Minibinder mutants against a Spirochaetota response regulatory domain

The target is a response regulatory domain-containing protein from Spirochaetota.

Target sequence: MTKSYLYRKILIIEDDEIFLKPLVKFLTTNQFQVNIANNALTGIDLQDNIKFDIIITDLRMEGMSGAEAITKISAKYPDSKIIVVSGFVKEDEEFKQIKNNTQVCAVYEKPVDFNELLDKIKESL

Starting binder sequence: MKKEDLVPSPELKKVAKEFLEIMSSGKNYSAPARLKDGEEVRAFLVFAKKSGKVWVLIEDEDGDEDLFELTEEEFAKLVNQ

Folding the sequences together gives this model.
Amino acid sequence: MTKSYLYRKILIIEDDEIFLKPLVKFLTTNQFQVNIANNALTGIDLQDNIKFDIIITDLRMEGMSGAEAITKISAKYPDSKIIVVSGFVKEDEEFKQIKNNTQVCAVYEKPVDFNELLDKIKESL
Amino acid sequence: MKKEDLVPSPELKKVAKEFLEIMSSGKNYSAPARLKDGEEVRAFLVFAKKSGKVWVLIEDEDGDEDLFELTEEEFAKLVNQ
């Protein structure tokens, strides 16, 4: 695949800066444009103003949950692609809310291999 | 910078030991460290246990970042020097 990923826009909705910094560096080194929201409401506001190709979000955050954010974003932006990266997936009630959402392209449990994540991003574009 | 320039702190060694022993932590870690020239840095660690990989971001005082993909063995050697 020789697609250019310049100008492809990724939103990361994540409140864990320790996870964020390496992930952002990895994605920008791979020539994506990355925006960060550290809570769901900020992420939704960014999506309203910038149309992101990929949204990477956690399920568990303070305030609005990732599952609620996914529901709102997918309802309003049916062309968006969502990748979930979370510490708890199968036993999580929030996972149950989103498991059948067709805009959720993948669900990864932390810790995630950045190369696997990159491969999925490329497949979804 | 080079990954060999990193001098692990006691805190970084403790985090590395937890990772290597617990095997299933869902936590990501950061810890202070130094470069061989004495510059203070911070290491950010993402552990991909299923693939046997550790992603290490080193952020220096100027905010410059270098990201390294390491095997578990390479990481263990790095932090146990």
């Amino acid at each position: 695949m020789t697609k250019s990923y310049l100008y492809r826009k990724i939103l990361i909705i994540e409140d864990d800066e320790i996870f964020l910094k390496p992930l952002v560096k990895f994605l920008t080194t791979n020539q994506f444009q990355v925006n960060i929201a550290n809570n769901a409401l900020t992420g939704i506001d960014l999506q309203d103003n910038i149309k992101f190709d990929i949204i990477i979000t956690d399920l568990r955050m303070e305030g609005m949950s990732g599952a609620e954010a996914i529901t709102k974003i997918s309802a309003k932006y049916p062309d968006s692609k969502i990748i979930v990266v979370s510490g708890f997936v199968k036993e999580d009630e929030e996972f149950k809310q989103i498991k059948n959402n067709t805009q959720v392209c993948a669900v990864y449990e932390k810790p995630v291999d950045f190369n696997e994540l990159l491969d999925k991003i490329k497949e979804s574009l | 910078m080079k990954k060999e320039d990193l001098v692990p702190s006691p805190e970084l060694k403790k985090v590395a030991k937890e990772f290597l022993e617990i095997m299933s932590s869902g936590k990501n870690y950061s810890a202070p460290a130094r470069l061989k020239d004495g510059e203070e840095v911070r290491a950010f660690l993402v552990f991909a246990k299923k693939s046997g990989k550790v992603w290490v971001l080193i952020e220096d005082e100027d905010g410059d970042e270098d990201l390294f993909e390491l095997t578990e063995e390479e990481f263990a050697k790095l932090v146990n020097q």

All structures and binding outcomes described here are computed predictions, and none has been measured.

Incorporating V46W + F47Y + L57Y into the starting design is predicted to reduce affinity. On binder strand 2, Val46 sits against the target's Phe19, Pro22 and Phe114. Trp46 gives up Pro22, reaches Lys110 and Pro111, and hydrogen bonds to the Val112 backbone, while Tyr47 and Tyr57 keep their predecessors' partners. Binder residues Asn28, Ser30 and Phe44 lose contact with the target's Phe19, Ile18 and Pro22, respectively, so the added bulk may be prying the sheet away. The starting design remains the running best.

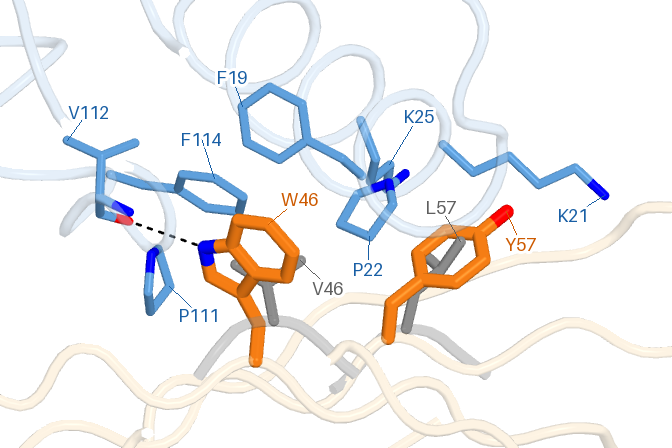
V46W and L57Y near target Phe19, Pro22, Lys25 and Phe114, with old side chains in gray, new ones in orange and target residues in blue. Each close-up shows one of several predicted models, with close polar atoms joined by dashes; the description keeps to bonds found in a majority of the models.

With L57F, the modelled complex seems about as tightly bound. On binder strand 3, Phe57 lies against the same target helix residues as leucine: Lys21, Pro22 and Lys25. Either side chain can cover proline and the nonpolar stems of lysines, which may explain the tolerance. The mutation is not kept.

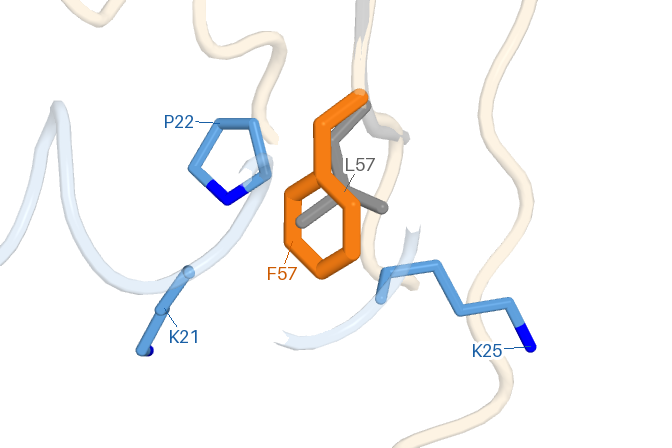
L57F beside target Lys21, Pro22 and Lys25.

The V46F + A48R + L57Y change badly hurts predicted binding. Binder Phe46 retains the target's Phe19 and Phe114 but loses Pro22. The binder's loop residue Ala48 rests against target Asp113, whereas Arg48 forms no salt bridge there and only grazes Pro111. Tyr57 keeps the leucine's partners. Binder Asn28, Ser30 and Phe44 lose the same contacts as in the first mutant, again suggesting crowding, though no mutation is isolated.

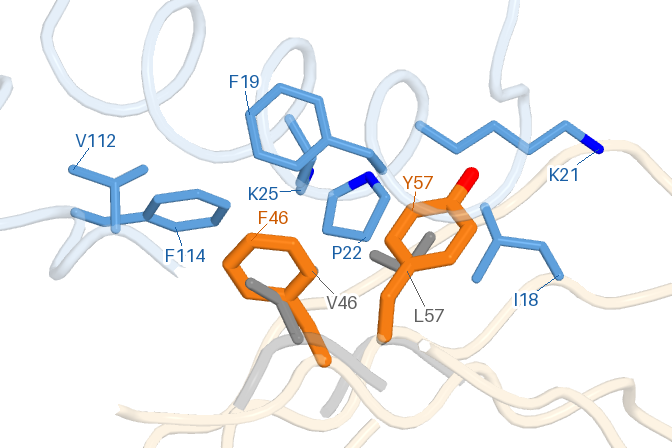
V46F and L57Y with target Phe19, Lys21, Pro22, Lys25 and Phe114.

Incorporating F44L + V46L + K53P is expected to reduce affinity sharply. Binder Leu44, on strand 2, still meets the target's Ile18, Lys21 and Pro22, and Leu46 adds Ile18 to the valine's partners. Pro53 makes little contact, like the loop lysine it replaces. Elsewhere, binder Ser51 lets go of target Asp113, Asn28 leaves target Phe19, and Arg42 pairs with target Glu17 but approaches the like-charged Lys21. Proline may distort the loop, although the leucines could also be responsible.

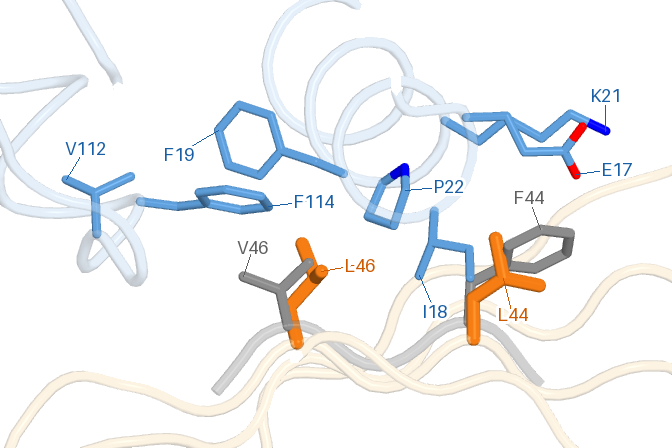
F44L and V46L near target Ile18, Phe19, Lys21, Pro22 and Phe114.

With N28M, the predicted complex seems more tightly bound. On binder strand 1, Asn28 touches the target's Ile18 and Phe19. Met28 keeps Phe19 and trades Ile18 for the loop residues Lys110 and Pro111, and binder Val46 also gains Pro111. A flexible, nonpolar side chain probably suits this greasy patch better than a short amide. This mutant becomes the running best.

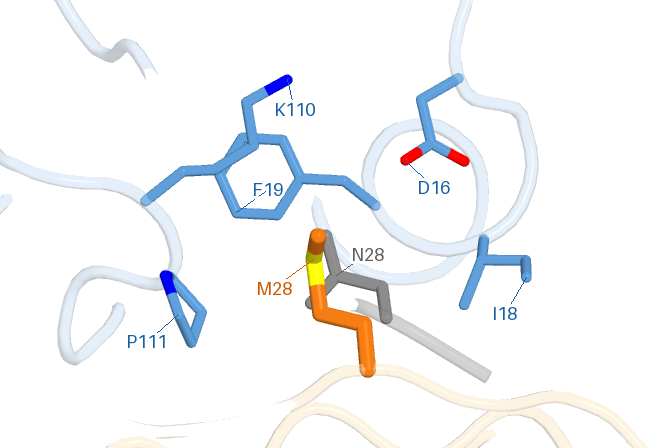
N28M among target Ile18, Phe19, Lys110 and Pro111.

The W55Y change is roughly neutral for predicted binding. Trp55, on binder strand 3, covers the target's Phe26, Phe114 and Asn115. Tyr55 keeps both phenylalanines and hydrogen bonds to target Asp113 and Asn115 and to the backbone at Phe114 and Asn115, while binder Ser51 loses its bond to Asp113. The new polar contacts may only offset that loss and the smaller ring. Trp55 stays.

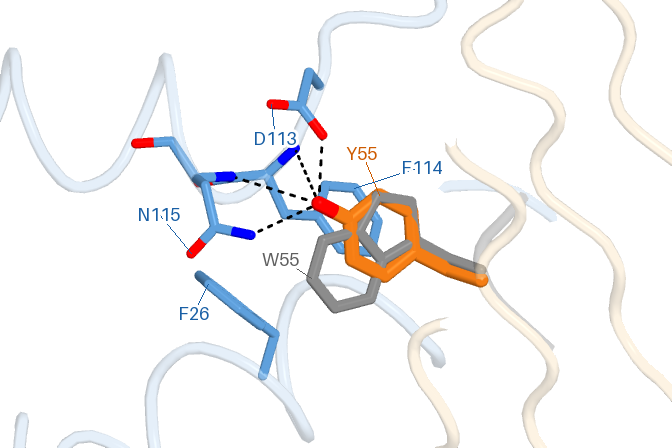
W55Y beside target Phe26, Asp113, Phe114 and Asn115.

Incorporating E59R is predicted to lower affinity greatly. Glu59, on binder strand 3, forms a salt bridge with the target's Lys21, and Arg59 instead places a positive charge beside that lysine. Because this is a lone mutation, exchanging attraction for repulsion is the likely cause.

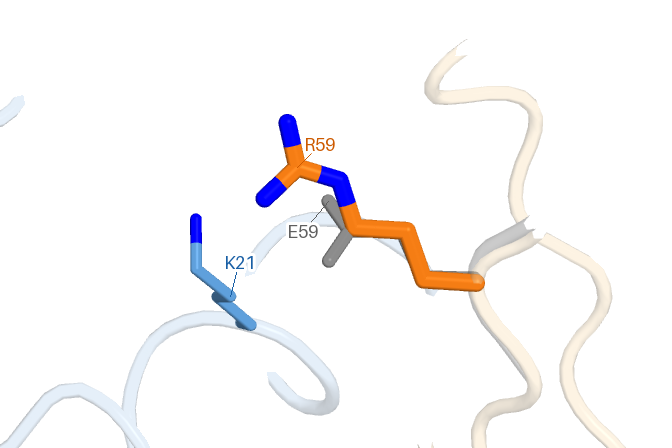
E59R next to target Lys21.

With F47W + E59D + E69L, the computed complex seems far more loosely bound. The mutant has no reliable placement on the target, so only the old contacts offer clues. Binder Phe47 just brushes target Pro111, Glu59 pairs with Lys21, and Glu69 on strand 4 hydrogen bonds to Asn115. Aspartate keeps the charge but may be too short, and leucine cannot supply the side-chain hydrogen bond. Their separate effects are unknown.

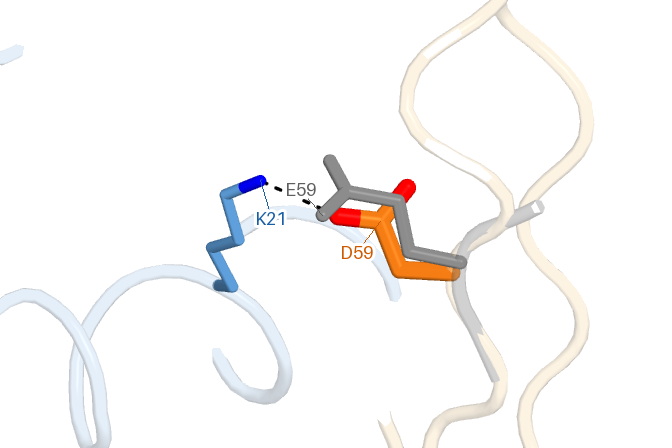
E59D with target Lys21.

The L67Q change severely hurts predicted binding. Leu67, on binder strand 4, nestles against Pro22, Lys25 and Phe26 of the target helix. With glutamine, the binder no longer settles into a trustworthy pose. A polar amide is probably a poor match for this largely nonpolar surface, and this single mutation marks the leucine as important.

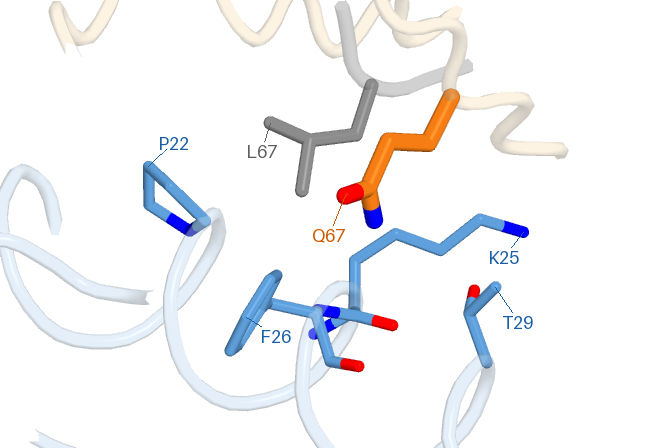
L67Q near target Pro22, Lys25, Phe26 and Thr29.

Incorporating S30L + L45R + S51N is expected to weaken affinity greatly. In the running best, binder Ser30 touches target Ile18, Leu45 only skims it, and Ser51 hydrogen bonds to Asp113. The mutant's position on the target is uncertain. A charge at position 45 might unsettle the binder's own sheet, but the contacts do not identify a cause.

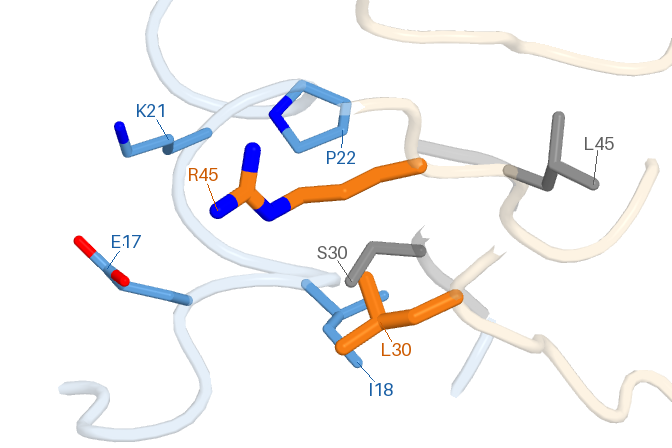
S30L and L45R, laid onto the earlier design's pose, near target Glu17, Ile18, Lys21 and Pro22.

With G26P, the modelled complex seems just about as tightly bound. The binder's loop residue Gly26 makes only glancing contact with target Pro111, and Pro26 has no consistent target partner. This peripheral site apparently tolerates a stiffer backbone without benefiting from it. Gly26 is retained.

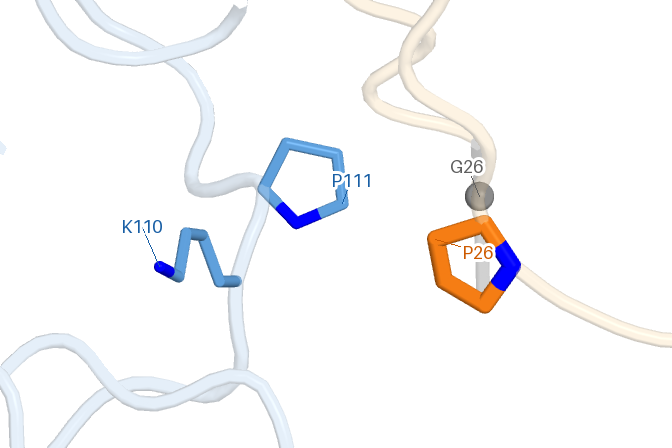
G26P near target Lys110 and Pro111.

The F47I + W55E + L57M change hurts predicted binding considerably. Binder Ile47 and Met57 keep the previous partners, but Glu55 holds only target Phe114, losing Phe26 and Asn115. Binder Val46, Ser51 and Leu67 also lose packing against the target's Pro111, Asp113 and Pro22, respectively. Binder Lys49 gains a salt bridge to target Glu109 and a backbone hydrogen bond to Pro111, evidently too little to compensate. Putting a carboxylate on an aromatic patch is the likeliest problem, though it is not tested alone.

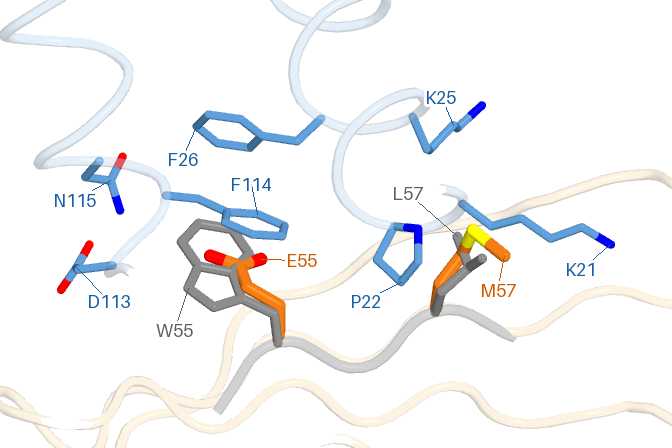
W55E and L57M with target Lys21, Pro22, Lys25, Phe26 and Phe114.

Incorporating F44V + V46N + K50F is predicted to cut affinity steeply, and no dependable pose emerges. In the running best, binder Phe44 covers the target's Ile18, Lys21 and Pro22, Val46 meets Pro22, Pro111 and Phe114, and the loop residue Lys50 has no regular partner. Shrinking one central side chain and making another polar plausibly strips away much of the hydrophobic contact.

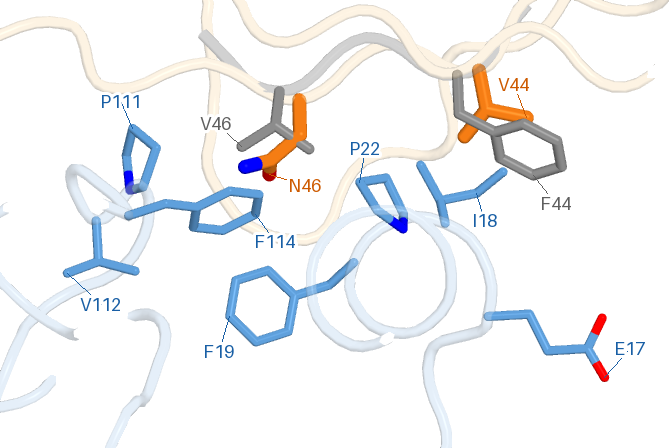
F44V and V46N among target Ile18, Phe19, Pro22, Pro111 and Phe114.

With S25R, the predicted complex seems about as tightly bound as before. The binder's loop residue Ser25 scarcely reaches target Glu109, while Arg25 forms a salt bridge with it. An ion pair at the edge of the interface may gain little over contact with water. The mutation is not carried forward.

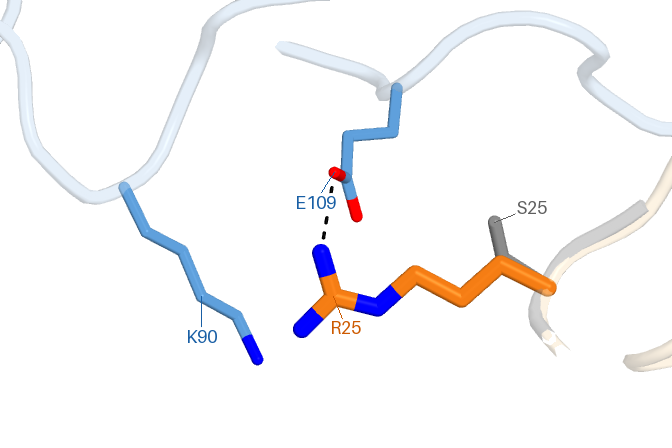
S25R with target Lys90 and Glu109.

The S51Y change hurts predicted binding. Binder Tyr51 spreads across the target's Val112, Asp113 and Glu116, replacing the serine's hydrogen bond to Asp113 with one to Glu116. Binder Lys53 gains a salt bridge to Asp113, but Ala48 loses contact with it. Despite the added contacts, the large ring may disturb the close fit of this loop.

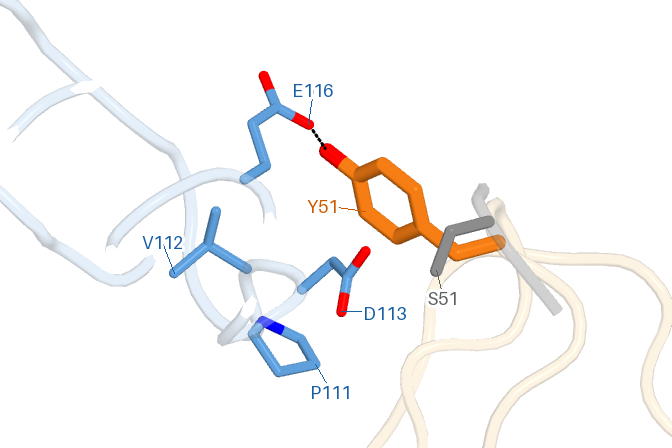
S51Y beside target Pro111, Val112, Asp113 and Glu116.

Incorporating Y29D is predicted to boost affinity. On binder strand 1, both tyrosine and aspartate make only marginal contact with target Ile18, and the one change elsewhere is that binder Val46 loses target Pro111. The contacts do not explain the gain. This mutant, carrying N28M + Y29D, becomes the running best.

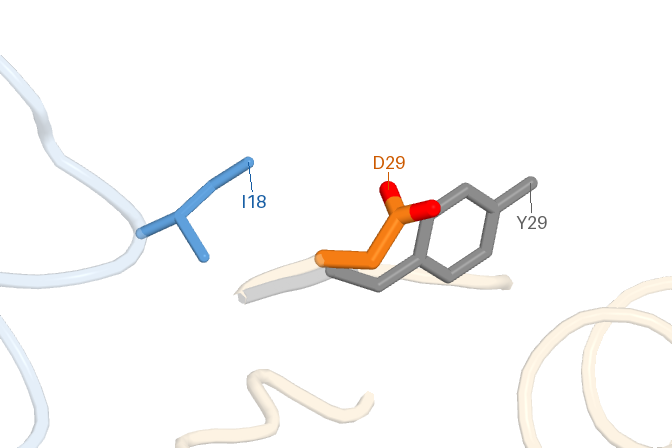
Y29D near target Ile18.

With I22N + F44Y + F47L, the modelled complex seems more tightly bound. Binder Tyr44 preserves the ring's contacts with the target's Ile18, Lys21 and Pro22 and adds a hydrogen bond to Lys21. Binder position 22 stays clear of the target, and Leu47 merely brushes Pro111, as phenylalanine does. Binder Val46 regains target Pro111, Ala48 adds Val112, and Lys49 pairs with Glu109, while Ser30 leaves Ile18 and Ser51 loses its hydrogen bond to Asp113. The new hydroxyl is a plausible contributor, but the credit cannot be divided. All three mutations enter the running best.

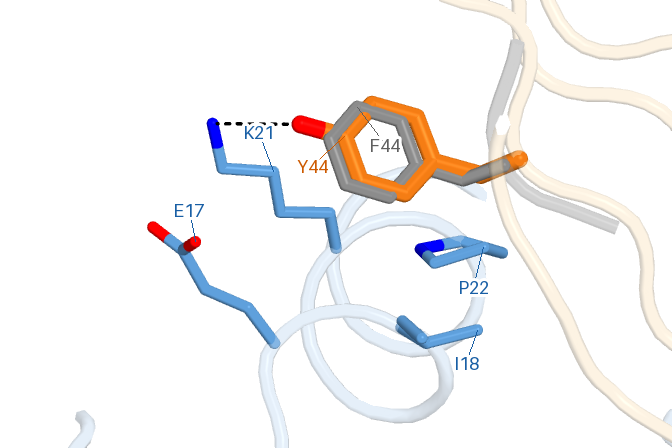
F44Y with target Glu17, Ile18, Lys21 and Pro22.

The Y44Q + A48K + W55I change greatly hurts predicted binding and leaves the binder without a credible placement. It removes the binder rings covering the target's Ile18, Lys21 and Pro22 on one side and Phe26 and Phe114 on the other. It also puts a long, charged side chain where binder Ala48 fits against target Val112 and Asp113. Any of these could contribute, and none is kept.

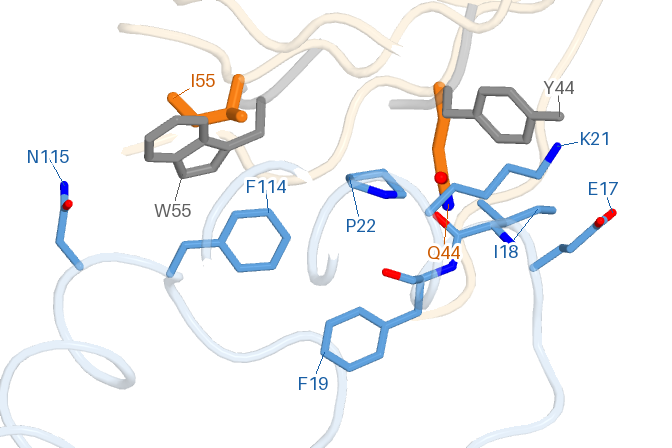
Y44Q and W55I, laid onto the earlier design's pose, near target Ile18, Lys21, Pro22, Phe114 and Asn115.

The best design overall carries I22N + N28M + Y29D + F44Y + F47L. It is predicted to bind far better than the starting design, with a confidently modelled interface.

Final binder sequence: MKKEDLVPSPELKKVAKEFLENMSSGKMDSAPARLKDGEEVRAYLVLAKKSGKVWVLIEDEDGDEDLFELTEEEFAKLVNQ

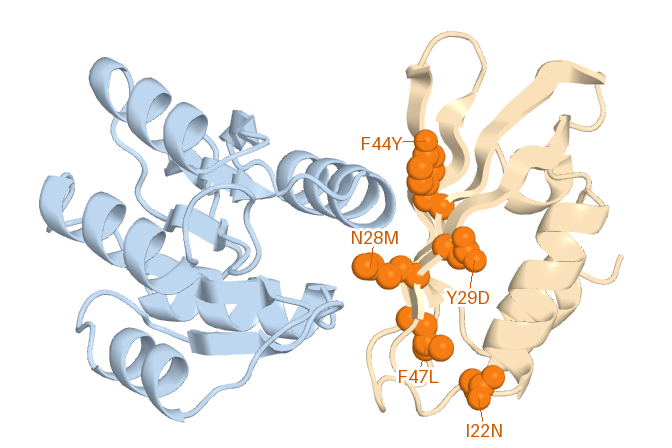
The whole final complex, with the target in pale blue, the binder in pale orange and side chains that differ from the start as orange spheres.

The predictions favor a binder sheet that covers the target's nonpolar surface from Ile18 to Phe26, together with Pro111 and Phe114. On the binder, that means methionine at 28, leucine at 67, leucine or phenylalanine at 57, and aromatic rings at 44 and 55, where Tyr44 can also hydrogen bond to target Lys21. Small side chains appear to suit binder positions 46, 48 and 51, although the evidence for Val46 and Ala48 comes only from combined mutations.

Around this core, the predictions favor an acidic binder residue, Glu59, facing target Lys21. The final model also pairs binder Lys49 with target Glu109 and Glu69 with Asn115, though neither is tested alone, and Asp29 is favored for reasons the contacts do not reveal. The clearest things to avoid in the binder are a positive charge at 59, a polar side chain at 67 and a bulky ring at 51. Crowding position 46 and removing the ring at 44 or 55 also look unfavorable, and extra hydrogen bonds or salt bridges do not by themselves ensure tighter predicted binding.